# Side-chain swaps in a nanobody against UDP-glycosyltransferase 89B1

The target is UDP-glycosyltransferase 89B1 from Morella rubra.

Target sequence: MSMTTATGVHILVYPYPTSGHIIPLLDLTQRLLIRGLTVTVLVTPDNLPLLEPYLSTHPSSLKQLVLPARSPAISFPPLKRIVSNIRAFRDLHYPMLLQWFQSQSSPPIAIVSDILLAWTRHLASELGVPRIVFCPCSAFALSVGFSMGSDPQEPDDPEDMNFQVSFPRIPKSQVYPWWQIPLHVRYFRGDPDKEFFMSNLLDNAANWGFCLTRSSSWSACTLTI

Starting nanobody, numbered sequentially along the chain: QVQLQESGGGLVQAGGSLRLSCAASGRTPNFNSMGWYRQAPGKERELVATISRDGFPYYADSVRGRFTIARDNAKNTVYLQMNSLNPEDTAVYYCNAVTRRLGEIRINQYWGQGTQVTVSS

In silico complex, binder last:
């Protein structure tokens, strides 16, 4: 069976540079390559070994863009490290990506970038390309995050782990006990790192669409309004 | 046939302010981005600030909090308000505009001729 190829279509794929985000995004990348697309994957040097097997398999259609990492001064707590990394990648990679796009004879016509890298929507807007959000999480988990970020539900007693939270606007949602609610959405107001993380999450709402994963496989891509 | 013309450069004392303007003329497209780069003697041209047609700005670390970029789409004009200037801001400032026309693969760039900003100590 032959597939119709999308001639002249080049996609930039930009994972958050940890294996937990890179590996699921490489699964998406392989599906794009099978469809006949040209894909450039952005990696930092420490993560290049994760890409190398795919480069060997797809030598003409898969390309690498290796950009430097800034070593974080902050290794703990984990949320502060993540927030620090997001800022560092923005400050370091934004001008490099602008220059890289401008130097290409056939630059990408779309950016698929990790949900943690919401700042790339501004880059995409400047370059006249759509941004598609990649999230290595379920559509339900993402919807809970958006709902709690916009309209927090919190028990008065912090020890009430069975406080019931409902999401009437999420299809097929149930009532969930507090212990099931992700930690980063709990009591986030007044905490600078949680506020930055939630603001970054909510900034993804103005994108062309989302690509989400279910367990170990892809389930859907949707267009953003 | 697009031309970008900078204005507002000059000499200013450290701590002072300047406002740069850049107007596009000719058969101007609806630019995806307008912005400012700078080049000091003996250094590479570097990004200062950009702003998309939707009004979303980006600033280099060295100017964040001191410089403000703004855009008037109706006039095809971009502005850079530069506050708290220091001698390290001394450079030729170049206006830049970027577009990708519908159906084209390539990104088109347009550059101004530059305006000198000199900050004395």
């Amino acid at each position: 069976m032959s597939m119709t190829t999308a001639t002249g279509v080049h996609i930039l794929v930009y994972p958050y540079p940890t294996s937990g985000h890179i590996i699921p995004l490489l699964d998406l990348t392989q599906r794009l390559l099978i469809r006949g697309l040209t894909v450039t994957v952005l990696v930092t040097p420490d993560n290049l070994p994760l890409l190398e097997p795919y480069l060997s398999t797809h030598p003409s259609s898969l390309k690498q863009l290796v950009l430097p990492a800034r070593s974080p001064a902050i290794s703990f707590p984990p949320l502060k490290r993540i927030v620090s990394n997001i800022r560092a990648f923005r400050d370091l990679h934004y001008p490099m990506l602008l220059q890289w796009f401008q130097s290409q004879s056939s630059p990408p016509i779309a950016i698929v970038s990790d949900i943690l890298l919401a700042w790339t929507r501004h880059l995409a807007s400047e370059l006249g390309v759509p941004r598609i959000v990649f999230c290595p999480c379920s559509a339900f988990a993402l919807s809970v995050g958006f709902s709690m970020g916009s309209d927090p539900q919190e028990p008065d007693d912090p020890e009430d782990m069975n406080f019931q939270v409902s999401f009437p606007r999420i299809p097929k949602s149930q009532v969930y006990p507090w212990w099931q609610i992700p930690l980063h959405v709990r009591y986030f107001r007044g905490d600078p790192d949680k506020e930055f993380f939630m603001s970054n999450l909510l900034d993804n709402a103005a994108n062309w669409g989302f690509c989400l994963t279910r367990s170990s496989s892809w389930s859907a891509c949707t267009l953003t309004i | 046939q697009v031309q970008l013309q900078e204005s507002g450069g000059g000499l200013v004392q450290a701590g002072g302010s300047l406002r740069l303007s850049c107007a596009a003329s000719g058969r101007t497209p609806n630019f995806n981005s307008m912005g400012w780069y700078r080049q000091a003697p003996g250094k590479e041209r570097e990004l200062v600030a950009t702003i998309s047609r939707d009004g979303f700005p980006y600033y280099a670390d060295s100017v964040r909090g001191r410089f403000t970029i703004a855009r008037d789409n109706a006039k095809n004009t971009v502005y850079l308000q530069m506050n708290s200037l220091n001698p390290e801001d001394t450079a030729v400032y170049y206006c830049n505009a970027v577009t990708r026309r519908l159906g084209e693969i390539r990104i088109n760039q347009y550059w101004g001729q530059g305006t000198q900003v000199t900050v004395s100590s």

Everything said here about structures and binding comes from computed predictions, not measurements.

## 1. What do S33N and R106T do?

The nanobody's S33, in CDR1, rests against target E126, while R106, in CDR3, grazes target S105 and P107. With both swapped, the design is a far poorer predicted binder and has no reliable pose. Asparagine may be too large beside E126, though either swap could be responsible.

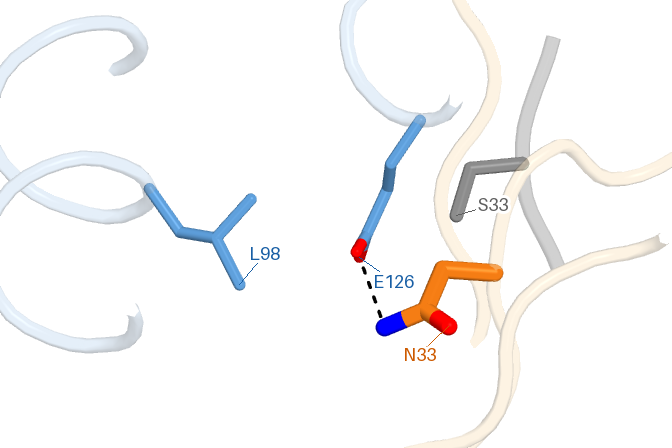
S33N near target L98 and E126, with the old side chain gray, the new one orange and target residues blue. Dashes in these pictures mark polar contacts in a single prediction; the text follows the consensus of the predictions, so the two can differ.

## 2. How does R106T fare with F56Y?

F56, in CDR2, lies against target R121 and H122, and R106 sits at the interface's fringe. This pair gives a poorer predicted binder than the start. Its placement is uncertain, so the cost of tyrosine's added hydroxyl cannot be separated from that of losing the arginine.

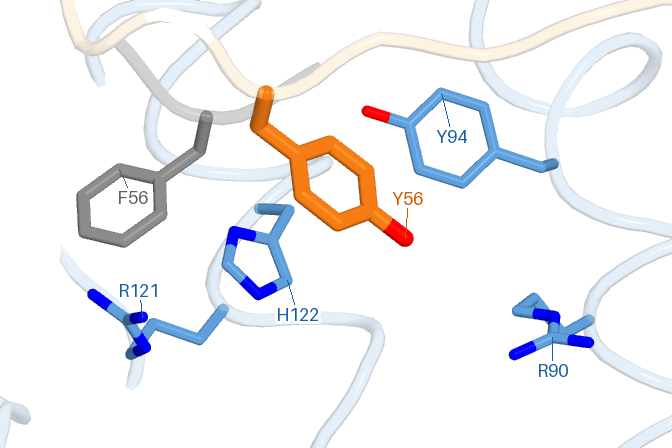
F56Y among target R90, Y94, R121 and H122.

## 3. What about R100L with R106H?

Unlike the peripheral R106, CDR3's R100 hydrogen-bonds to the backbone of target P108 and leans on target I109. Replacing both arginines makes a much poorer predicted binder. No convincing pose emerges, perhaps partly because leucine's side chain cannot donate that bond.

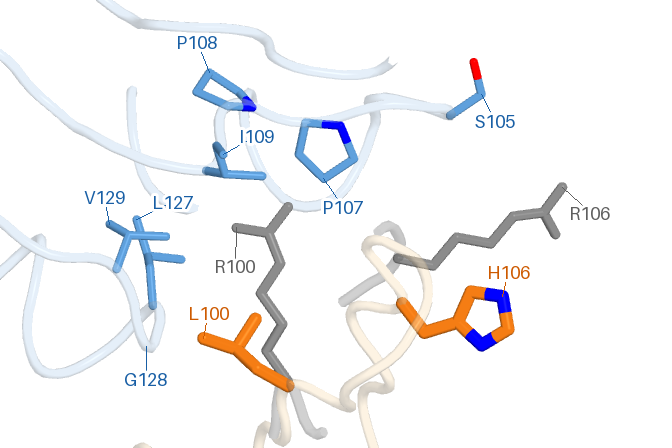
R100L and R106H laid onto the earlier pose, near target S105, P107, P108 and I109.

## 4. What comes of V98I and R100Y?

V98, in CDR3, only brushes target Q102 and E126, while R100 holds the target loop at P108 and I109. The result is a far poorer predicted binder that cannot be placed reliably. Tyrosine can donate a hydrogen bond, but its rigid ring may not reproduce arginine's flexible reach.

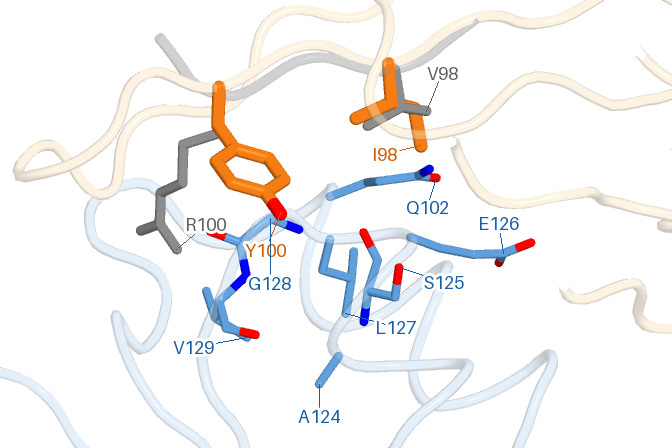
R100Y and V98I laid onto the earlier pose, near target Q102 and A124 through V129.

## 5. How do S52K and R100I compare with the start?

S52, in CDR2, skims target S125 and E126, and R100 bonds to the target's P108 backbone. This design is a much poorer predicted binder, with no settled pose. Lysine could in principle pair with E126, but it may lack room, and isoleucine cannot replace arginine's hydrogen bond.

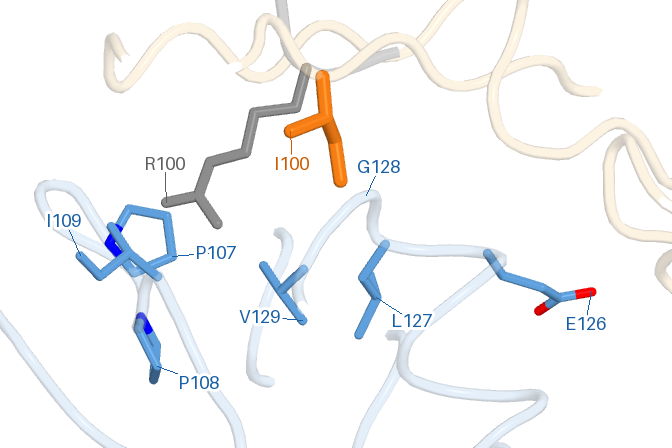
R100I laid onto the earlier pose, near target P107, P108 and I109.

## 6. What happens with F56Q and Y58V?

F56 meets target R121 and H122. Y58 covers target Y94 and P95 and hydrogen-bonds to the backbone of target D91. Swapping both leaves a far poorer predicted binder. Its pose is unresolved, plausibly because two broad rings cover these helices better than glutamine and valine can.

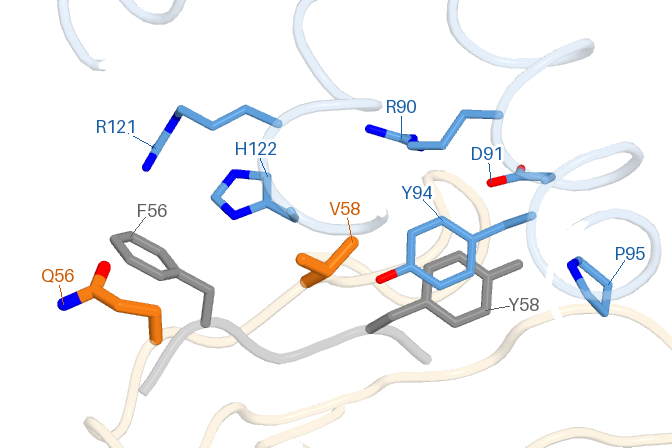
Y58V and F56Q beside target D91, Y94, P95, R121 and H122.

## 7. Where do S52Y and I107M lead?

S52 has only glancing contact with target S125 and E126, whereas CDR3's I107 nestles against target F101 and P107. The swaps produce a much poorer predicted binder, without a dependable pose. Tyrosine may crowd the target helix, or flexible methionine may fit the hydrophobic patch less snugly.

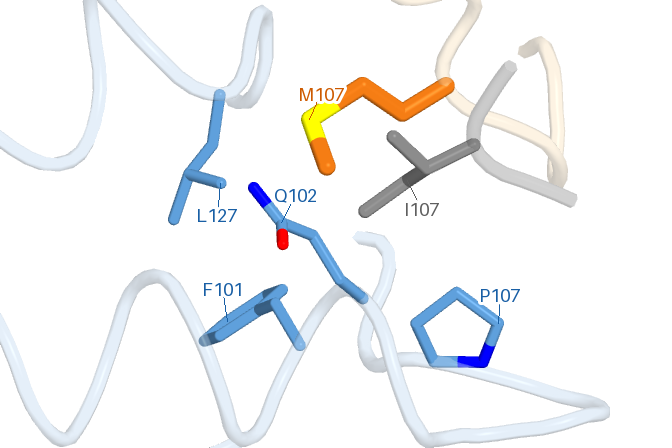
I107M beside target F101, Q102, P107 and L127.

## 8. What is the effect of R106Q and Q109H?

In CDR3, Q109 touches and hydrogen-bonds to target Q102, while R106 hardly reaches target S105 and P107. The design is a far poorer predicted binder than the start. No trustworthy pose shows why, though histidine's ring might misalign the bond to Q102.

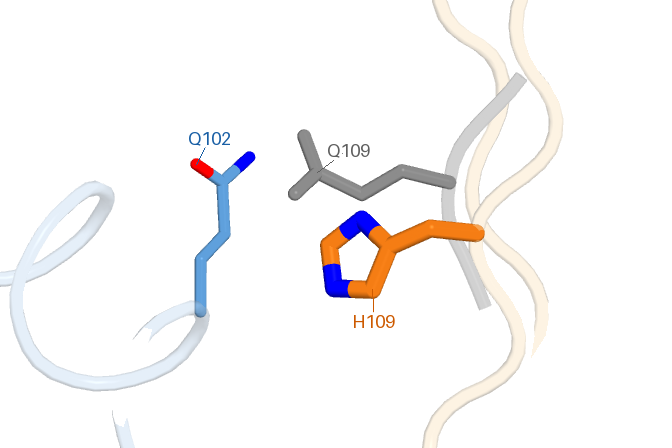
Q109H next to target Q102.

## 9. What do F56T and Y58M change?

The nanobody's F56 sits on target R121 and H122, and its Y58 on target D91, Y94 and P95. A much poorer predicted binder results, and its placement is unclear. Methionine is still hydrophobic, so oily character at position 58 seems insufficient when both rings are gone.

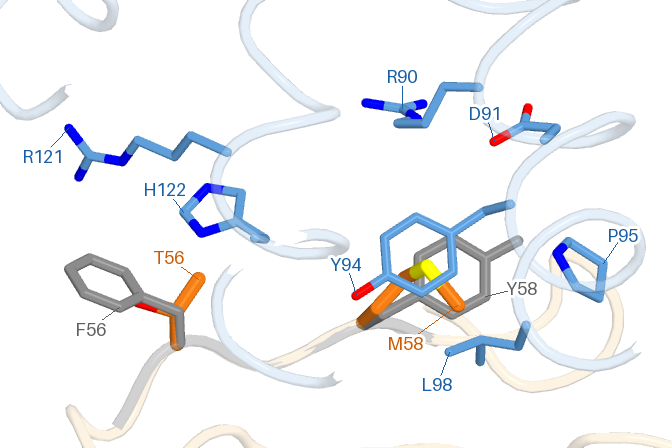
Y58M and F56T laid onto the earlier pose, near target Y94, P95, R121 and H122.

## 10. How about T50S with F56G?

T50, in CDR2, presses against target E126 and hydrogen-bonds to it, while F56 contacts target R121 and H122. Trimming both makes a far poorer predicted binder with no reliable pose. Serine keeps a hydroxyl, so the missing methyl, the missing ring or a looser backbone may be to blame.

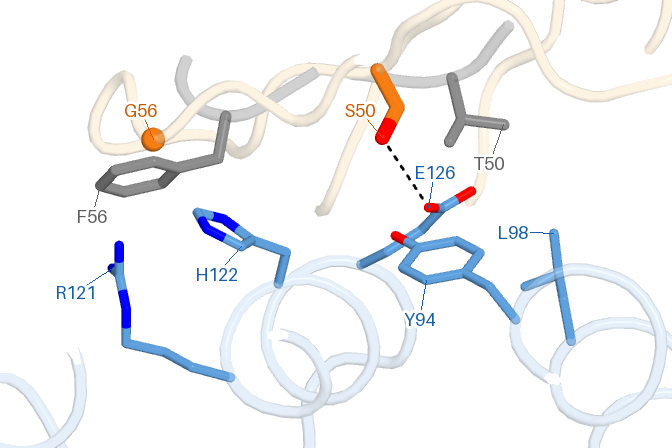
T50S and F56G near target Y94, L98, R121, H122 and E126.

## 11. What follows from T50Y and R106L?

T50 bonds to target E126, and R106 lightly touches target S105 and P107. This is a much poorer predicted binder than the start, which remains the best design so far. The pose is uncertain, but tyrosine probably carries its hydroxyl too far out to mimic threonine.

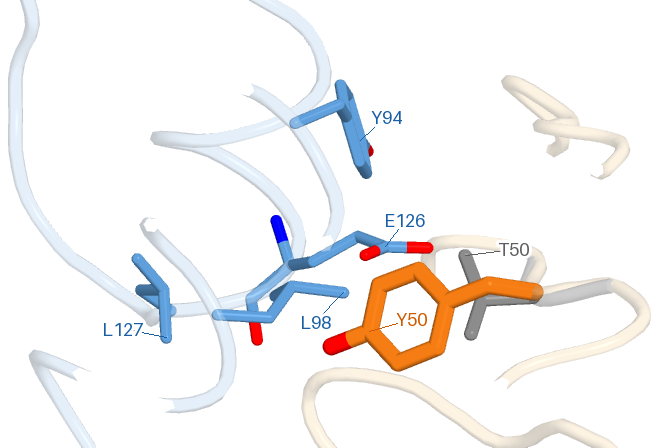
T50Y laid onto the earlier pose, near target Y94, L98, E126 and L127.

## 12. What happens with S33G and I105R?

S33 rests on target E126, and CDR3's I105 on target S106. The design is a better predicted binder and becomes the best design so far, so both swaps carry forward.

G33 forms a backbone-to-backbone hydrogen bond with target E126. The nanobody's N32 now meets target L127, and its S52 settles against E126. R105 merely grazes target G8, S105, S106 and P107. This suggests that glycine lets CDR1 approach more closely, although neither swap is tested alone.

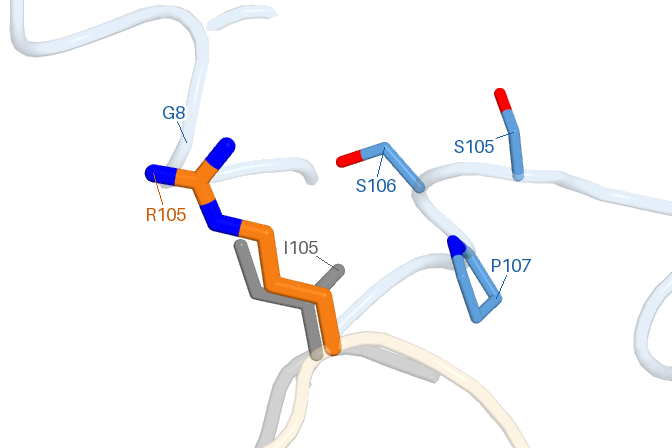
I105R near target G8, S105, S106 and P107.

## 13. How do Y58F and Q109N fare?

Y58 bonds to the target's D91 backbone and lies over its Y94 and P95. Q109 at this point touches target Q102 without a hydrogen bond. Together the swaps give a better predicted binder, and both are kept.

F58 loses the hydrogen bond but lies against target R90, D91, Y94 and P95, suggesting that the ring matters more than the hydroxyl. The shorter amide of N109 restores a bond to Q102. The gain comes despite lost packing by the nanobody's N32, T50 and S52.

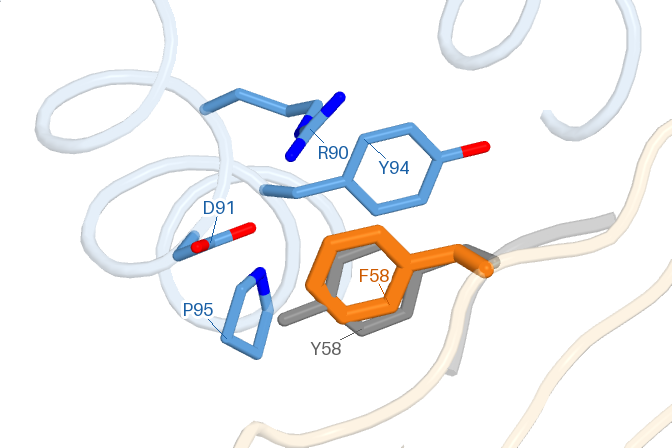
Y58F beside target R90, D91, Y94 and P95.

## 14. What do T50A and N109I do?

T50 hydrogen-bonds to target E126, and N109 to target Q102. Against the best design so far, this one is a far poorer predicted binder. The alanine scarcely reaches E126, and the isoleucine touches Q102 without bonding. Losing both polar interactions is the likely cause.

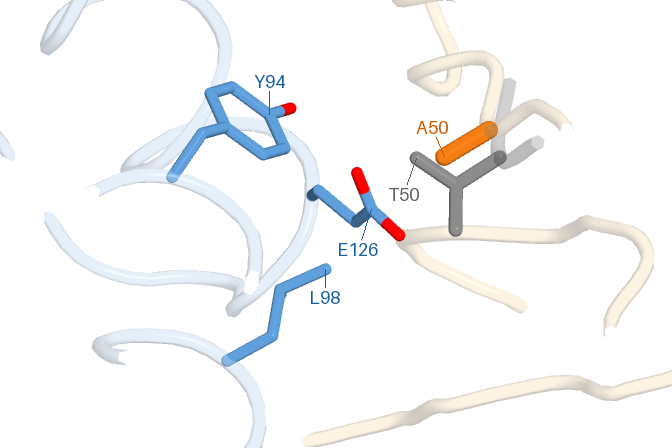
T50A near target Y94, L98 and E126.

## 15. What comes of T50N and S52H?

T50 supplies a hydrogen bond to target E126, while S52 brushes target S125 and E126. The pair yields a much poorer predicted binder that lacks a convincing pose. Both replacements are polar but larger, so crowding near E126 is a reasonable guess.

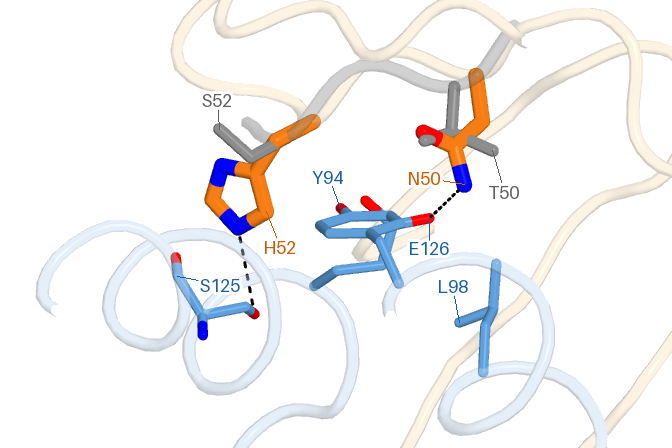
T50N and S52H near target Y94, L98, S125 and E126.

## 16. Where do S52G and V98L lead?

Both old residues make only faint contact, S52 with target S125 and E126, and V98 with target Q102 and E126. The outcome is a better predicted binder, now the best design so far.

The nanobody's L98 packs against Q102, G52 stays in light contact, and its D54 gains a hydrogen bond to target H122. Leucine's longer reach may fill a gap while glycine lets CDR2 adjust.

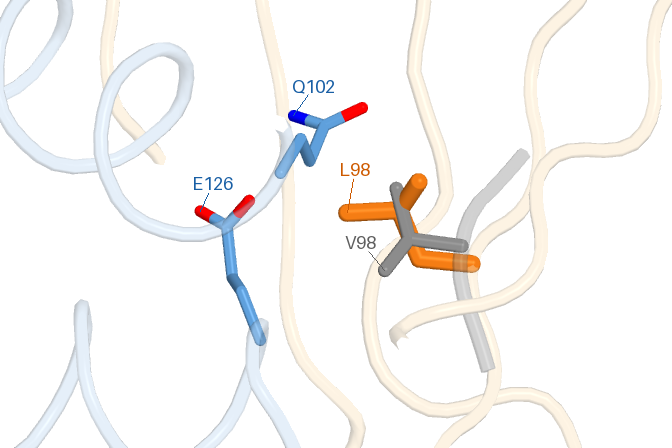
V98L beside target Q102 and E126.

## 17. What about T50M with L98Y?

The nanobody's T50 bonds to target E126, and its L98 leans on target Q102. Replacing them gives a far poorer predicted binder with no dependable placement. Methionine lacks the bonding hydroxyl, and tyrosine may overfill the space that leucine occupies.

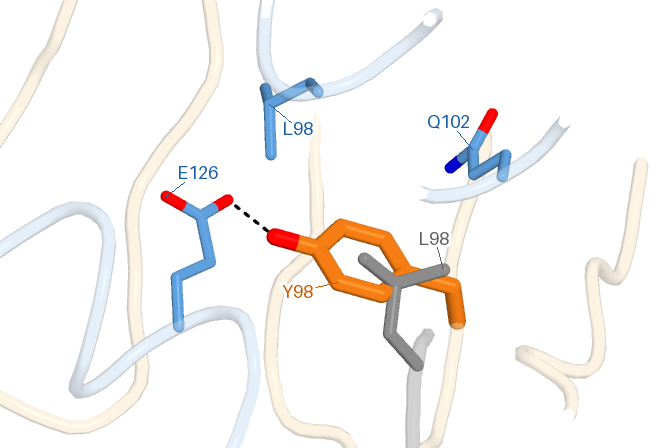
The nanobody's L98Y near target L98, Q102 and E126.

## The resulting nanobody

Design 16 is the best overall, carrying S33G, S52G, Y58F, V98L, I105R and Q109N. It is a far better predicted binder than the start, with a moderately confident modelled interface.

Final sequence: QVQLQESGGGLVQAGGSLRLSCAASGRTPNFNGMGWYRQAPGKERELVATIGRDGFPFYADSVRGRFTIARDNAKNTVYLQMNSLNPEDTAVYYCNALTRRLGERRINNYWGQGTQVTVSS

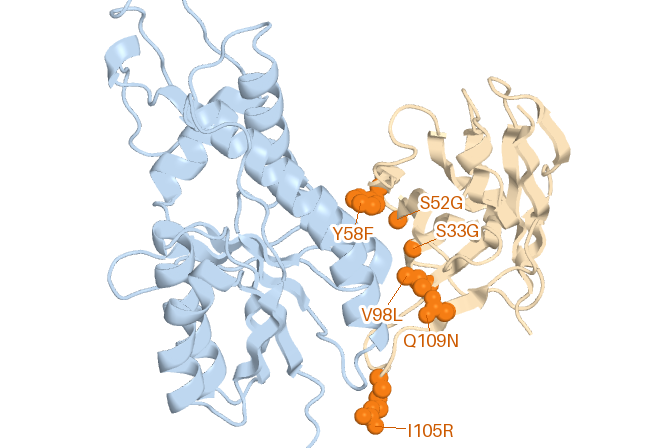
The whole final complex, with the target pale blue, the nanobody pale orange and side chains that differ from the start as orange spheres.

## What this target wants from a binder

Since the swaps come in pairs, preferences at single positions are inferences. Around target E126, the predictions favor small nanobody residues: glycine at 33 for a backbone hydrogen bond, glycine at 52, and threonine at 50 for its hydroxyl. Along the target helices they favor phenylalanine at 56 against H122, and at 58 against R90, D91, Y94 and P95. Nearby, the nanobody's D54 bonds to H122, and its framework R64 forms a salt bridge with D91.

In CDR3, the predictions favor arginine at 100 to bond with the backbone of target P107 and P108, and isoleucine at 107 against target F101. Target Q102 is best served by leucine at 98 and a short amide at 109.

The predictions argue against adding bulk near E126, removing the CDR2 rings, or replacing the hydrogen-bonding T50 and R100. Every design that replaces the nanobody's R106 is also a poorer predicted binder, so a light contact should not be assumed dispensable.